Student: This site on a DinB superfamily protein from Planctomycetota is mostly helical, with greasy side chains and exposed glycines lying among polar and positively charged groups. How does a binder cover the nonpolar surface while satisfying those neighbors?

The target is: MLELAIKQNKFLLGYTDGLVRDVADERFTEQPLPKVNHPAWILGHLAYAGDGCVGLLGGDKTLSPEWLELFKGGTSLTDVRSNYPSKDELLASLRKRYETAQALAERITPEQAMAPNGHARLKESMPQVQDLASFLLTGHFAVHLGQLSMWRRMIGLPPMF

The starting design, a 67-residue minibinder, is: HDDDDDFYFTFTMAMMMFGEYLAEELAENGDEDDEEVRERVARYVSDYLGGDEDYYRFFLAAARYFF

Predicted complex (target, then binder):
Amino acid sequence: MLELAIKQNKFLLGYTDGLVRDVADERFTEQPLPKVNHPAWILGHLAYAGDGCVGLLGGDKTLSPEWLELFKGGTSLTDVRSNYPSKDELLASLRKRYETAQALAERITPEQAMAPNGHARLKESMPQVQDLASFLLTGHFAVHLGQLSMWRRMIGLPPMF
Amino acid sequence: HDDDDDFYFTFTMAMMMFGEYLAEELAENGDEDDEEVRERVARYVSDYLGGDEDYYRFFLAAARYFF
């Protein structure tokens, strides 16, 4: 049910590491234009979404209230580096949540997978838990890696591929 | 020859392209109405995938959700 989504998420986690390998920690809040999401927010938001995916799949959500406040959708960004976790913290938090979500998804029962999705947005397109979980593991992650790739180009770094 | 893997991977890459392109268009066209930018990009990505109106509606909804 979710095997392809898990495979894709493993690829996307590796792609994430590649996109920021050459990005120094102090650059993580550079904002070349207004409305451009920077790496600190993008990675923190992915960890937030991964924590939500863990919860959706029946696991325990573990991110602090401070993380939720910084990184939930619609938050205002600052270019102040000290407002955001370190590069290492962001990557570790993101990987922990998505690896936990992958493990939960591997052992999901048909009853859990086909349960109604309780989230409001995109609910008509994703009526079941398995639909939203698959999206959070793949398309949602990919959109934000696209934002990160655009940020790389705007600050003058080469494309990764 | 795993066609399901190929299609699923292609759609994931289209989502990445969508995210990159829309982020750039919104940032570079800050004077333009955001909804017009969303519609233009959703159409562009839908056309890349074959022009199905269901793709257009999906990417427009995604544009409103993510941006």
């Amino acid at each position: 049910m979710l095997e392809l989504a898990i495979k894709q998420n493993k690829f996307l986690l590796g792609y994430t590491d590649g996109l920021v390998r050459d990005v120094a920690d102090e650059r993580f809040t550079e904002q070349p234009l207004p409305k451009v999401n920077h790496p600190a927010w993008i990675l923190g938001h992915l960890a937030y979404a991964g924590d939500g995916c863990v919860g959706l799949l029946g696991g325990d959500k573990t991110l602090s209230p401070e993380w939720l406040e910084l990184f939930k959708g619609g938050t205002s960004l600052t270019d102040v580096r000290s407002n955001y976790p370190s590069k290492d913290e962001l990557l570790a938090s993101l990987r922990k949540r998505y690896e936990t979500a992958q493990a939960l998804a591997e052992r999901i029962t048909p009853e859990q997978a086909m349960a109604p999705n309780g989230h409001a947005r995109l609910k008509e397109s994703m009526p079941q838990v398995q639909d939203l979980a698959s999206f959070l593991l793949t398309g949602h992650f990919a959109v934000h890696l696209g934002q990160l790739s655009m940020w790389r180009r705007m600050i003058g770094l080469p494309p990764m591929f | 020859h795993d066609d399901d893997d190929d299609f699923y991977f292609t759609f994931t890459m289209a989502m990445m392209m969508f995210g990159e392109y829309l982020a750039e268009e919104l940032a570079e066209n800050g004077d333009e109405d955001d909804e017009e930018v969303r519609e233009r990009v959703a159409r562009y990505v839908s056309d890349y995938l074959g022009g199905d109106e269901d793709y257009y509606r999906f990417f427009l909804a995604a544009a409103r959700y993510f941006f």

Tutor: We can compare each variant with the template, meaning the best design so far. All the complexes are modelled, so structures and binding outcomes alike are predictions, not measurements.

Student: Take E24→R, F58→L and F66→Y in the binder. E24 touches target M150 and pairs with R153, F58 grazes F135, and F66 rests against F135, H140, V143 and H144. Would this mature affinity?

Tutor: No, predicted affinity erodes. R24 loses the salt bridge, L58 grazes target M126, and Y66 hydrogen-bonds to H140 but leaves V143. No single replacement can be blamed.

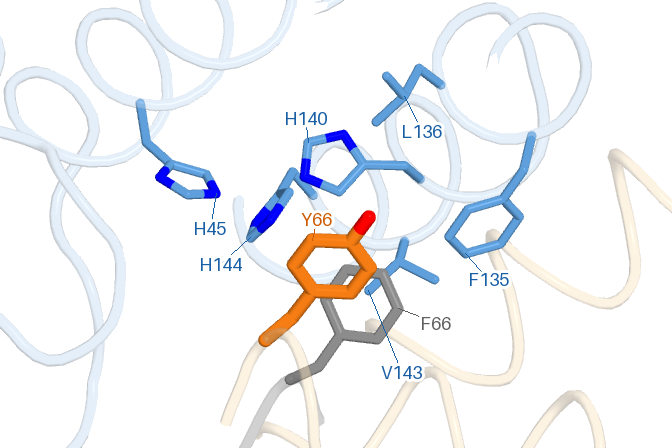
F66→Y among target H45, F135, L136, H140, V143 and H144, with the old side chain gray, the new orange and target residues blue. The close-ups each come from a single predicted structure, whose polar contacts are dashed; some don't hold up in repeat predictions, and the text doesn't count them.

Student: Binder A23, in the first helix, touches target Q147. Say whether A23→T raises binding.

Tutor: It does in the model, and joins the template. T23 meets target V36 and M150 instead. Its branched side chain probably fills that space better, even though binder E24 loses its salt bridge.

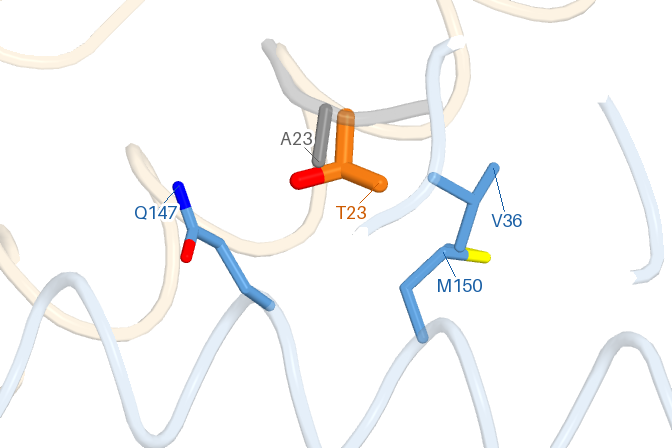
A23→T with target V36, Q147 and M150.

Student: Binder D34, in the second helix, pairs with target K35. Is D34→E a gain or a loss?

Tutor: Seemingly a wash for predicted binding, so D34 stays. The longer acid makes the same salt bridge.

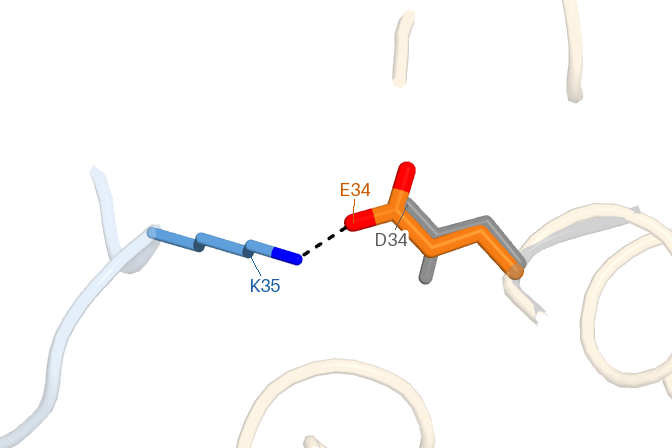
D34→E with target K35.

Student: Binder E20 contacts target G146 and M150, hydrogen-bonds to S149 and pairs with R153. Would E20→F mature affinity?

Tutor: No, computed affinity stays flat, and we keep E20. The ring gives up the polar bonds but reaches target P159 and F161, while binder E24 picks up R153. These may cancel out.

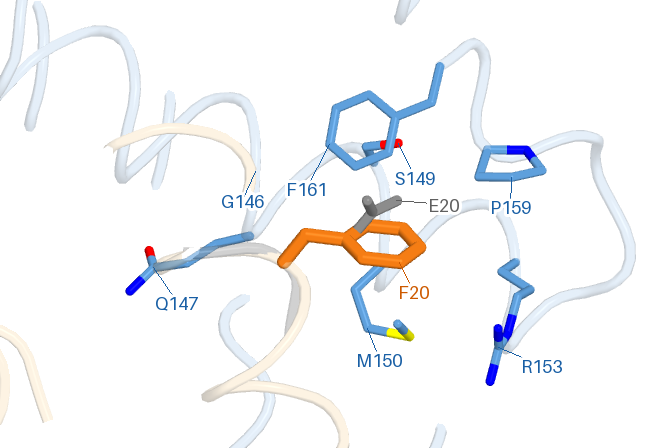
E20→F with target G146, S149, M150, R153, P159 and F161.

Student: Binder M16 lies against target Y15, A142 and L145, loop residue G30 skims K35, and A61 in the third helix has no steady partner. Do M16→I, G30→L and A61→W raise binding?

Tutor: They are predicted to, and all three enter the template. I16 keeps target Y15 and A142, L30 meets P34 and K35, and W61 covers L122 and F135. Extra nonpolar burial is a plausible cause, but the credit is shared.

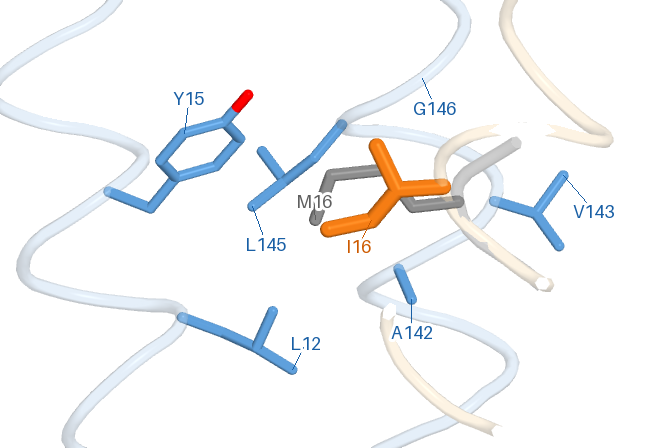
M16→I with target L12, Y15, A142 and L145.

Student: The binder's terminal F67 leans on target Q147. Is F67→H a gain or a loss?

Tutor: Seemingly a large loss, with no reliable binding arrangement predicted. The lone Q147 contact hardly explains so much.

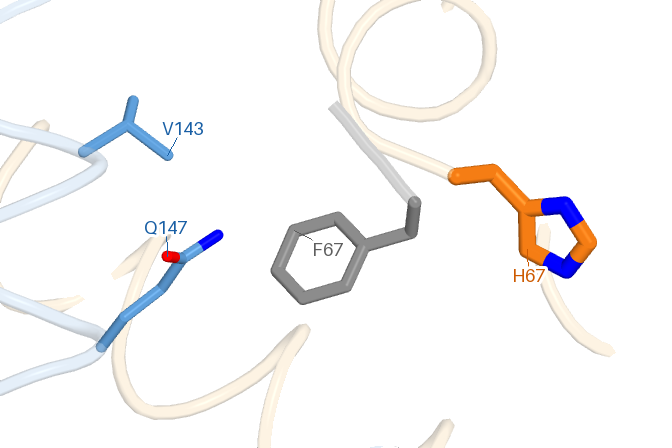
F67→H with target V143 and Q147.

Student: Binder F66 sits among target F135, H140, V143 and H144. Would F66→H count as affinity maturation?

Tutor: No, modelled affinity erodes sharply. H66 hydrogen-bonds to target Q147 but loses that packing. A smaller, polar ring apparently cannot do phenylalanine's job here.

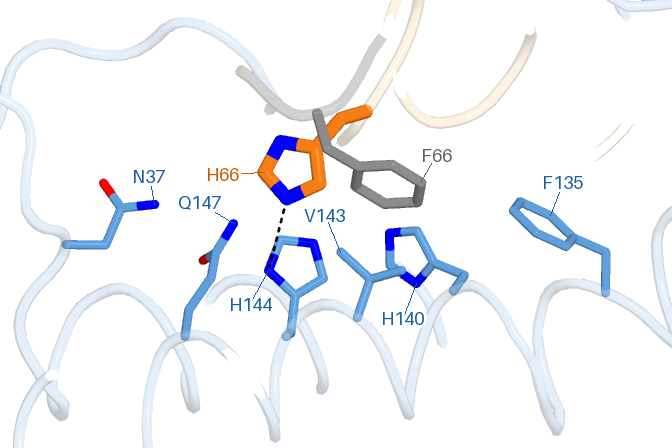
F66→H with target F135, H140, V143, H144 and Q147.

Student: Binder F9 only brushes target Q8 in this template. Say whether F9→H raises binding.

Tutor: It does, by prediction, and the template takes it. H9 hydrogen-bonds to target Q8 and packs against both Q8 and F11. Histidine likely suits this mixed spot by combining a flat ring with polar nitrogens.

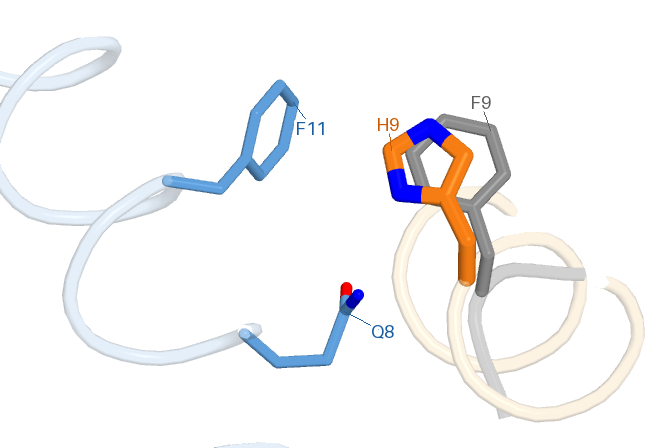
F9→H with target Q8 and F11.

Student: Binder D4 grazes target L4, D5 pairs with K7, and M15 covers G139 and V143. Are D4→A, D5→E and M15→V a gain or a loss?

Tutor: Seemingly a heavy loss in computed binding. Yet A4 still grazes target L4, E5 keeps K7 and adds L4, and V15 adds A142. The contacts don't explain the drop.

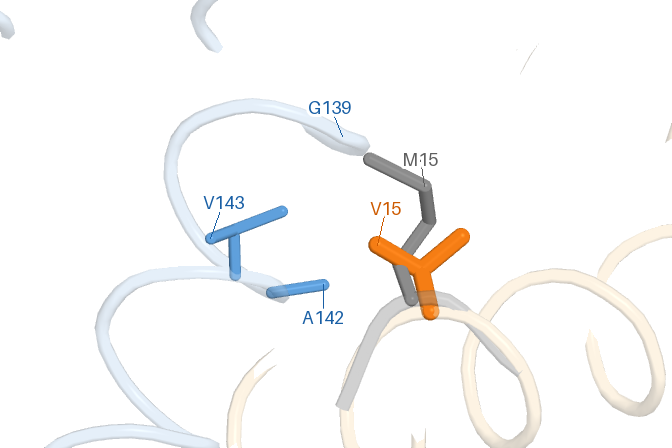
M15→V with target G139, A142 and V143.

Student: Back to binder F66, against target F135, H140, V143 and H144. Would F66→S mature affinity?

Tutor: No, predicted affinity falls steeply. S66 merely brushes target H45, H144 and Q147, and binder F18, A27 and D34 lose contacts too. The ring may seat the whole binder.

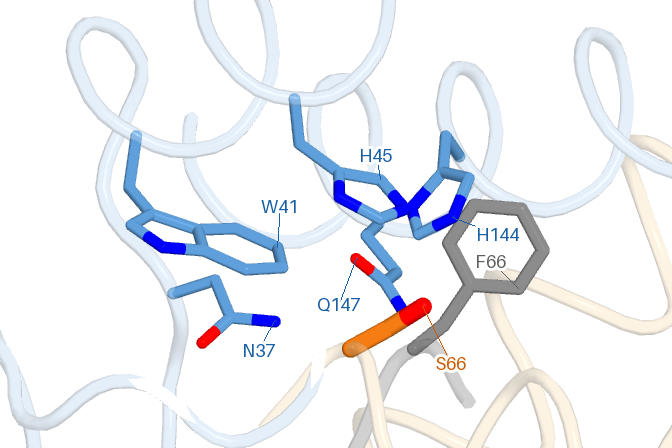
F66→S with target N37, W41, H45, H144 and Q147, the old binder laid onto the new pose.

Student: Binder D5 pairs with target K7. Does D5→E alone raise binding?

Tutor: It doesn't; modelled binding is flat, and D5 stays. E5 keeps the bridge and touches target L4. That points to D4→A, M15→V or the combination for the earlier drop.

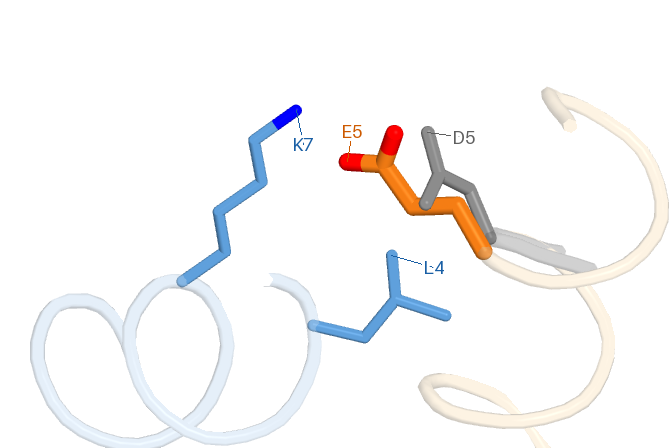
D5→E with target L4 and K7.

Student: Binder D34 forms its salt bridge with target K35. Is D34→Y a gain or a loss?

Tutor: Seemingly a severe loss, and the model finds no convincing complex. Since glutamate is tolerated, the missing charge or the added bulk may be responsible.

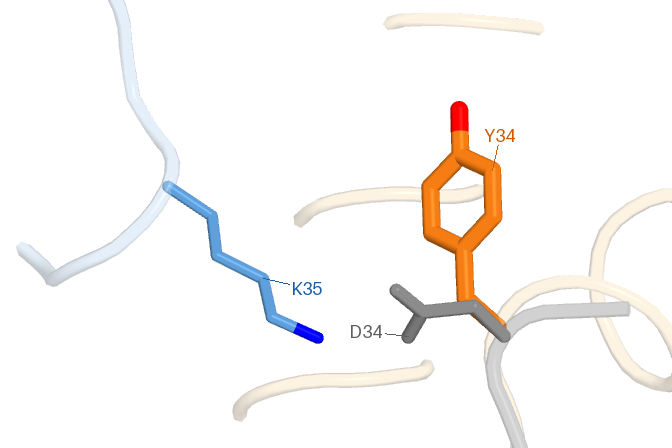
D34→Y with target K35, the variant laid onto the earlier design's pose.

Student: Binder D5 pairs with target K7, M15 covers G139 and V143, and L26 skims K35. Would D5→E, M15→V and L26→R mature affinity?

Tutor: No, expected affinity erodes greatly, with no dependable pose. Both variants carrying V15 fare poorly, perhaps because a short, branched side chain replaces flexible methionine badly. But it is not isolated, and R26 might also repel target K35.

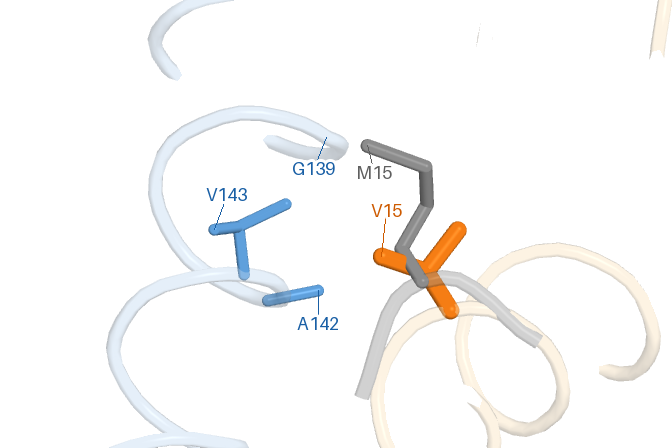
M15→V with target G139, A142 and V143.

Student: Binder E20 bonds to target S149 and R153, E24 touches M150, and F66 occupies the patch around F135 and H144. Say whether E20→Q, E24→Q and F66→D raise binding.

Tutor: They don't; they lower predicted binding greatly. Q20 keeps target S149 but loses R153, Q24 keeps M150, and D66 barely reaches H45 and H140. Given the other results at position 66, I suspect the lost ring most.

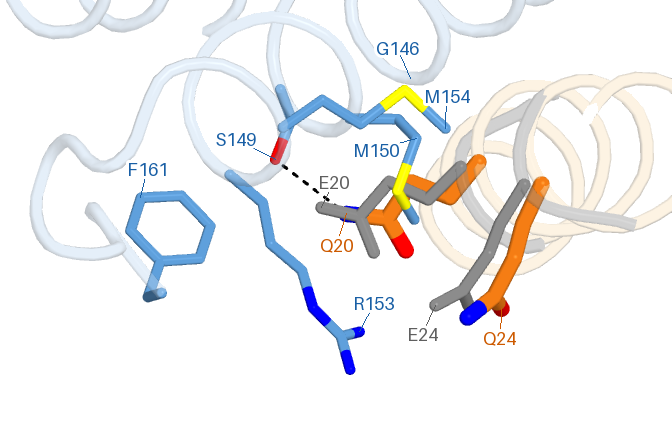
E20→Q and E24→Q with target G146, S149, M150, R153 and M154.

Student: Binder H9 engages target Q8 and F11, I16 touches Y15 and A142, and E20 bonds to S149 and R153. Are H9→V, I16→Y and E20→W a gain or a loss?

Tutor: Seemingly a loss in modelled binding. Y16 hydrogen-bonds to target Y15 and S149, and W20 spreads across M150 and R153, but V9 only grazes Q8. The lost bonds at binder positions 9 and 20 may outweigh the new contacts.

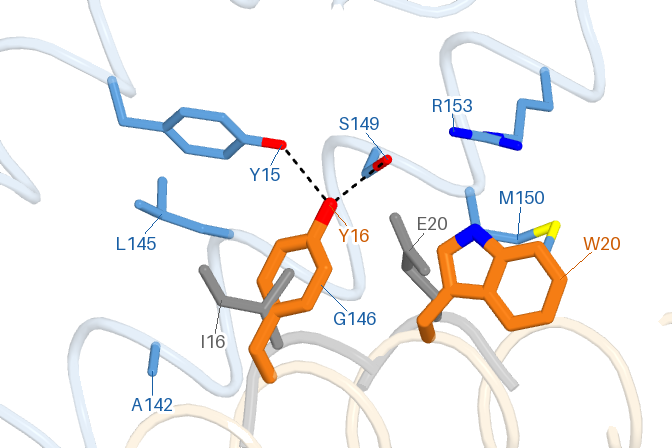
I16→Y and E20→W with target Y15, A142, S149, M150 and R153.

Student: Binder H9 bonds to target Q8, I16 touches Y15 and A142, and D34 pairs with K35. Would H9→Q, I16→F and D34→T mature affinity?

Tutor: No, computed affinity erodes. Q9 scarcely reaches target Q8, T34 holds K35 by a hydrogen bond only, and F16 extends to L145, G146 and S149. Again, broader contact accompanies a poorer result, with the cause unresolved.

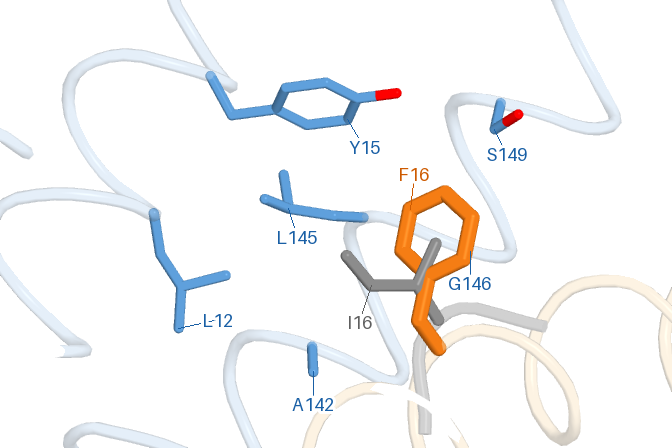
I16→F with target Y15, A142, L145, G146 and S149.

Student: Binder E24 rests on target M150. Does E24→L raise binding?

Tutor: It doesn't; predicted binding is flat, so E24 stays. Leucine makes the same contact, suggesting that the charge matters little in this template.

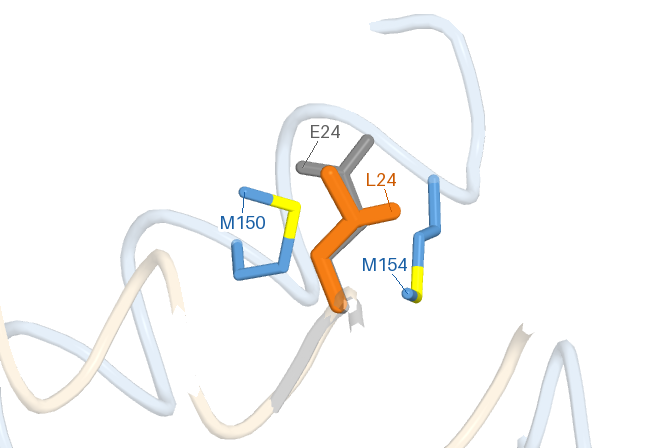
E24→L with target M150 and M154.

Student: Which design is best overall?

Tutor: The template carrying F9→H, M16→I, A23→T, G30→L and A61→W. It is predicted to bind far better than the start, with a confidently modelled interface.

Its sequence is: HDDDDDFYHTFTMAMIMFGEYLTEELAENLDEDDEEVRERVARYVSDYLGGDEDYYRFFLWAARYFF

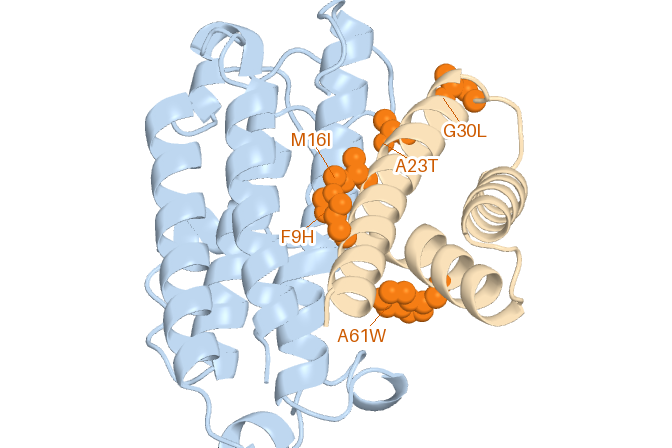
The final complex, with the target pale blue, the binder pale orange and side chains that differ from the start as orange spheres.

Student: So what does this target want from a binder?

Tutor: The predictions favor nonpolar packing edged with well-placed polar groups. Binder F66 belongs against target F135, H140, V143 and H144, with F67 beside it on Q147. Along the first helix, they favor histidine at 9 for target Q8 and F11, and threonine at 23 for V36 and M150. Binder I16, L30 and W61 add greasy contacts and are supported as a set, while Y8, T12 and F18 contribute contacts but are untested.

An acid of either length serves at binder positions 5 and 34, facing target K7 and K35. Position 20 tolerates phenylalanine, and 24 leucine. The predictions argue against small or polar residues at 66, histidine at 67 and tyrosine at 34. Less certainly, they favor keeping M15 and avoiding large aromatics at 16.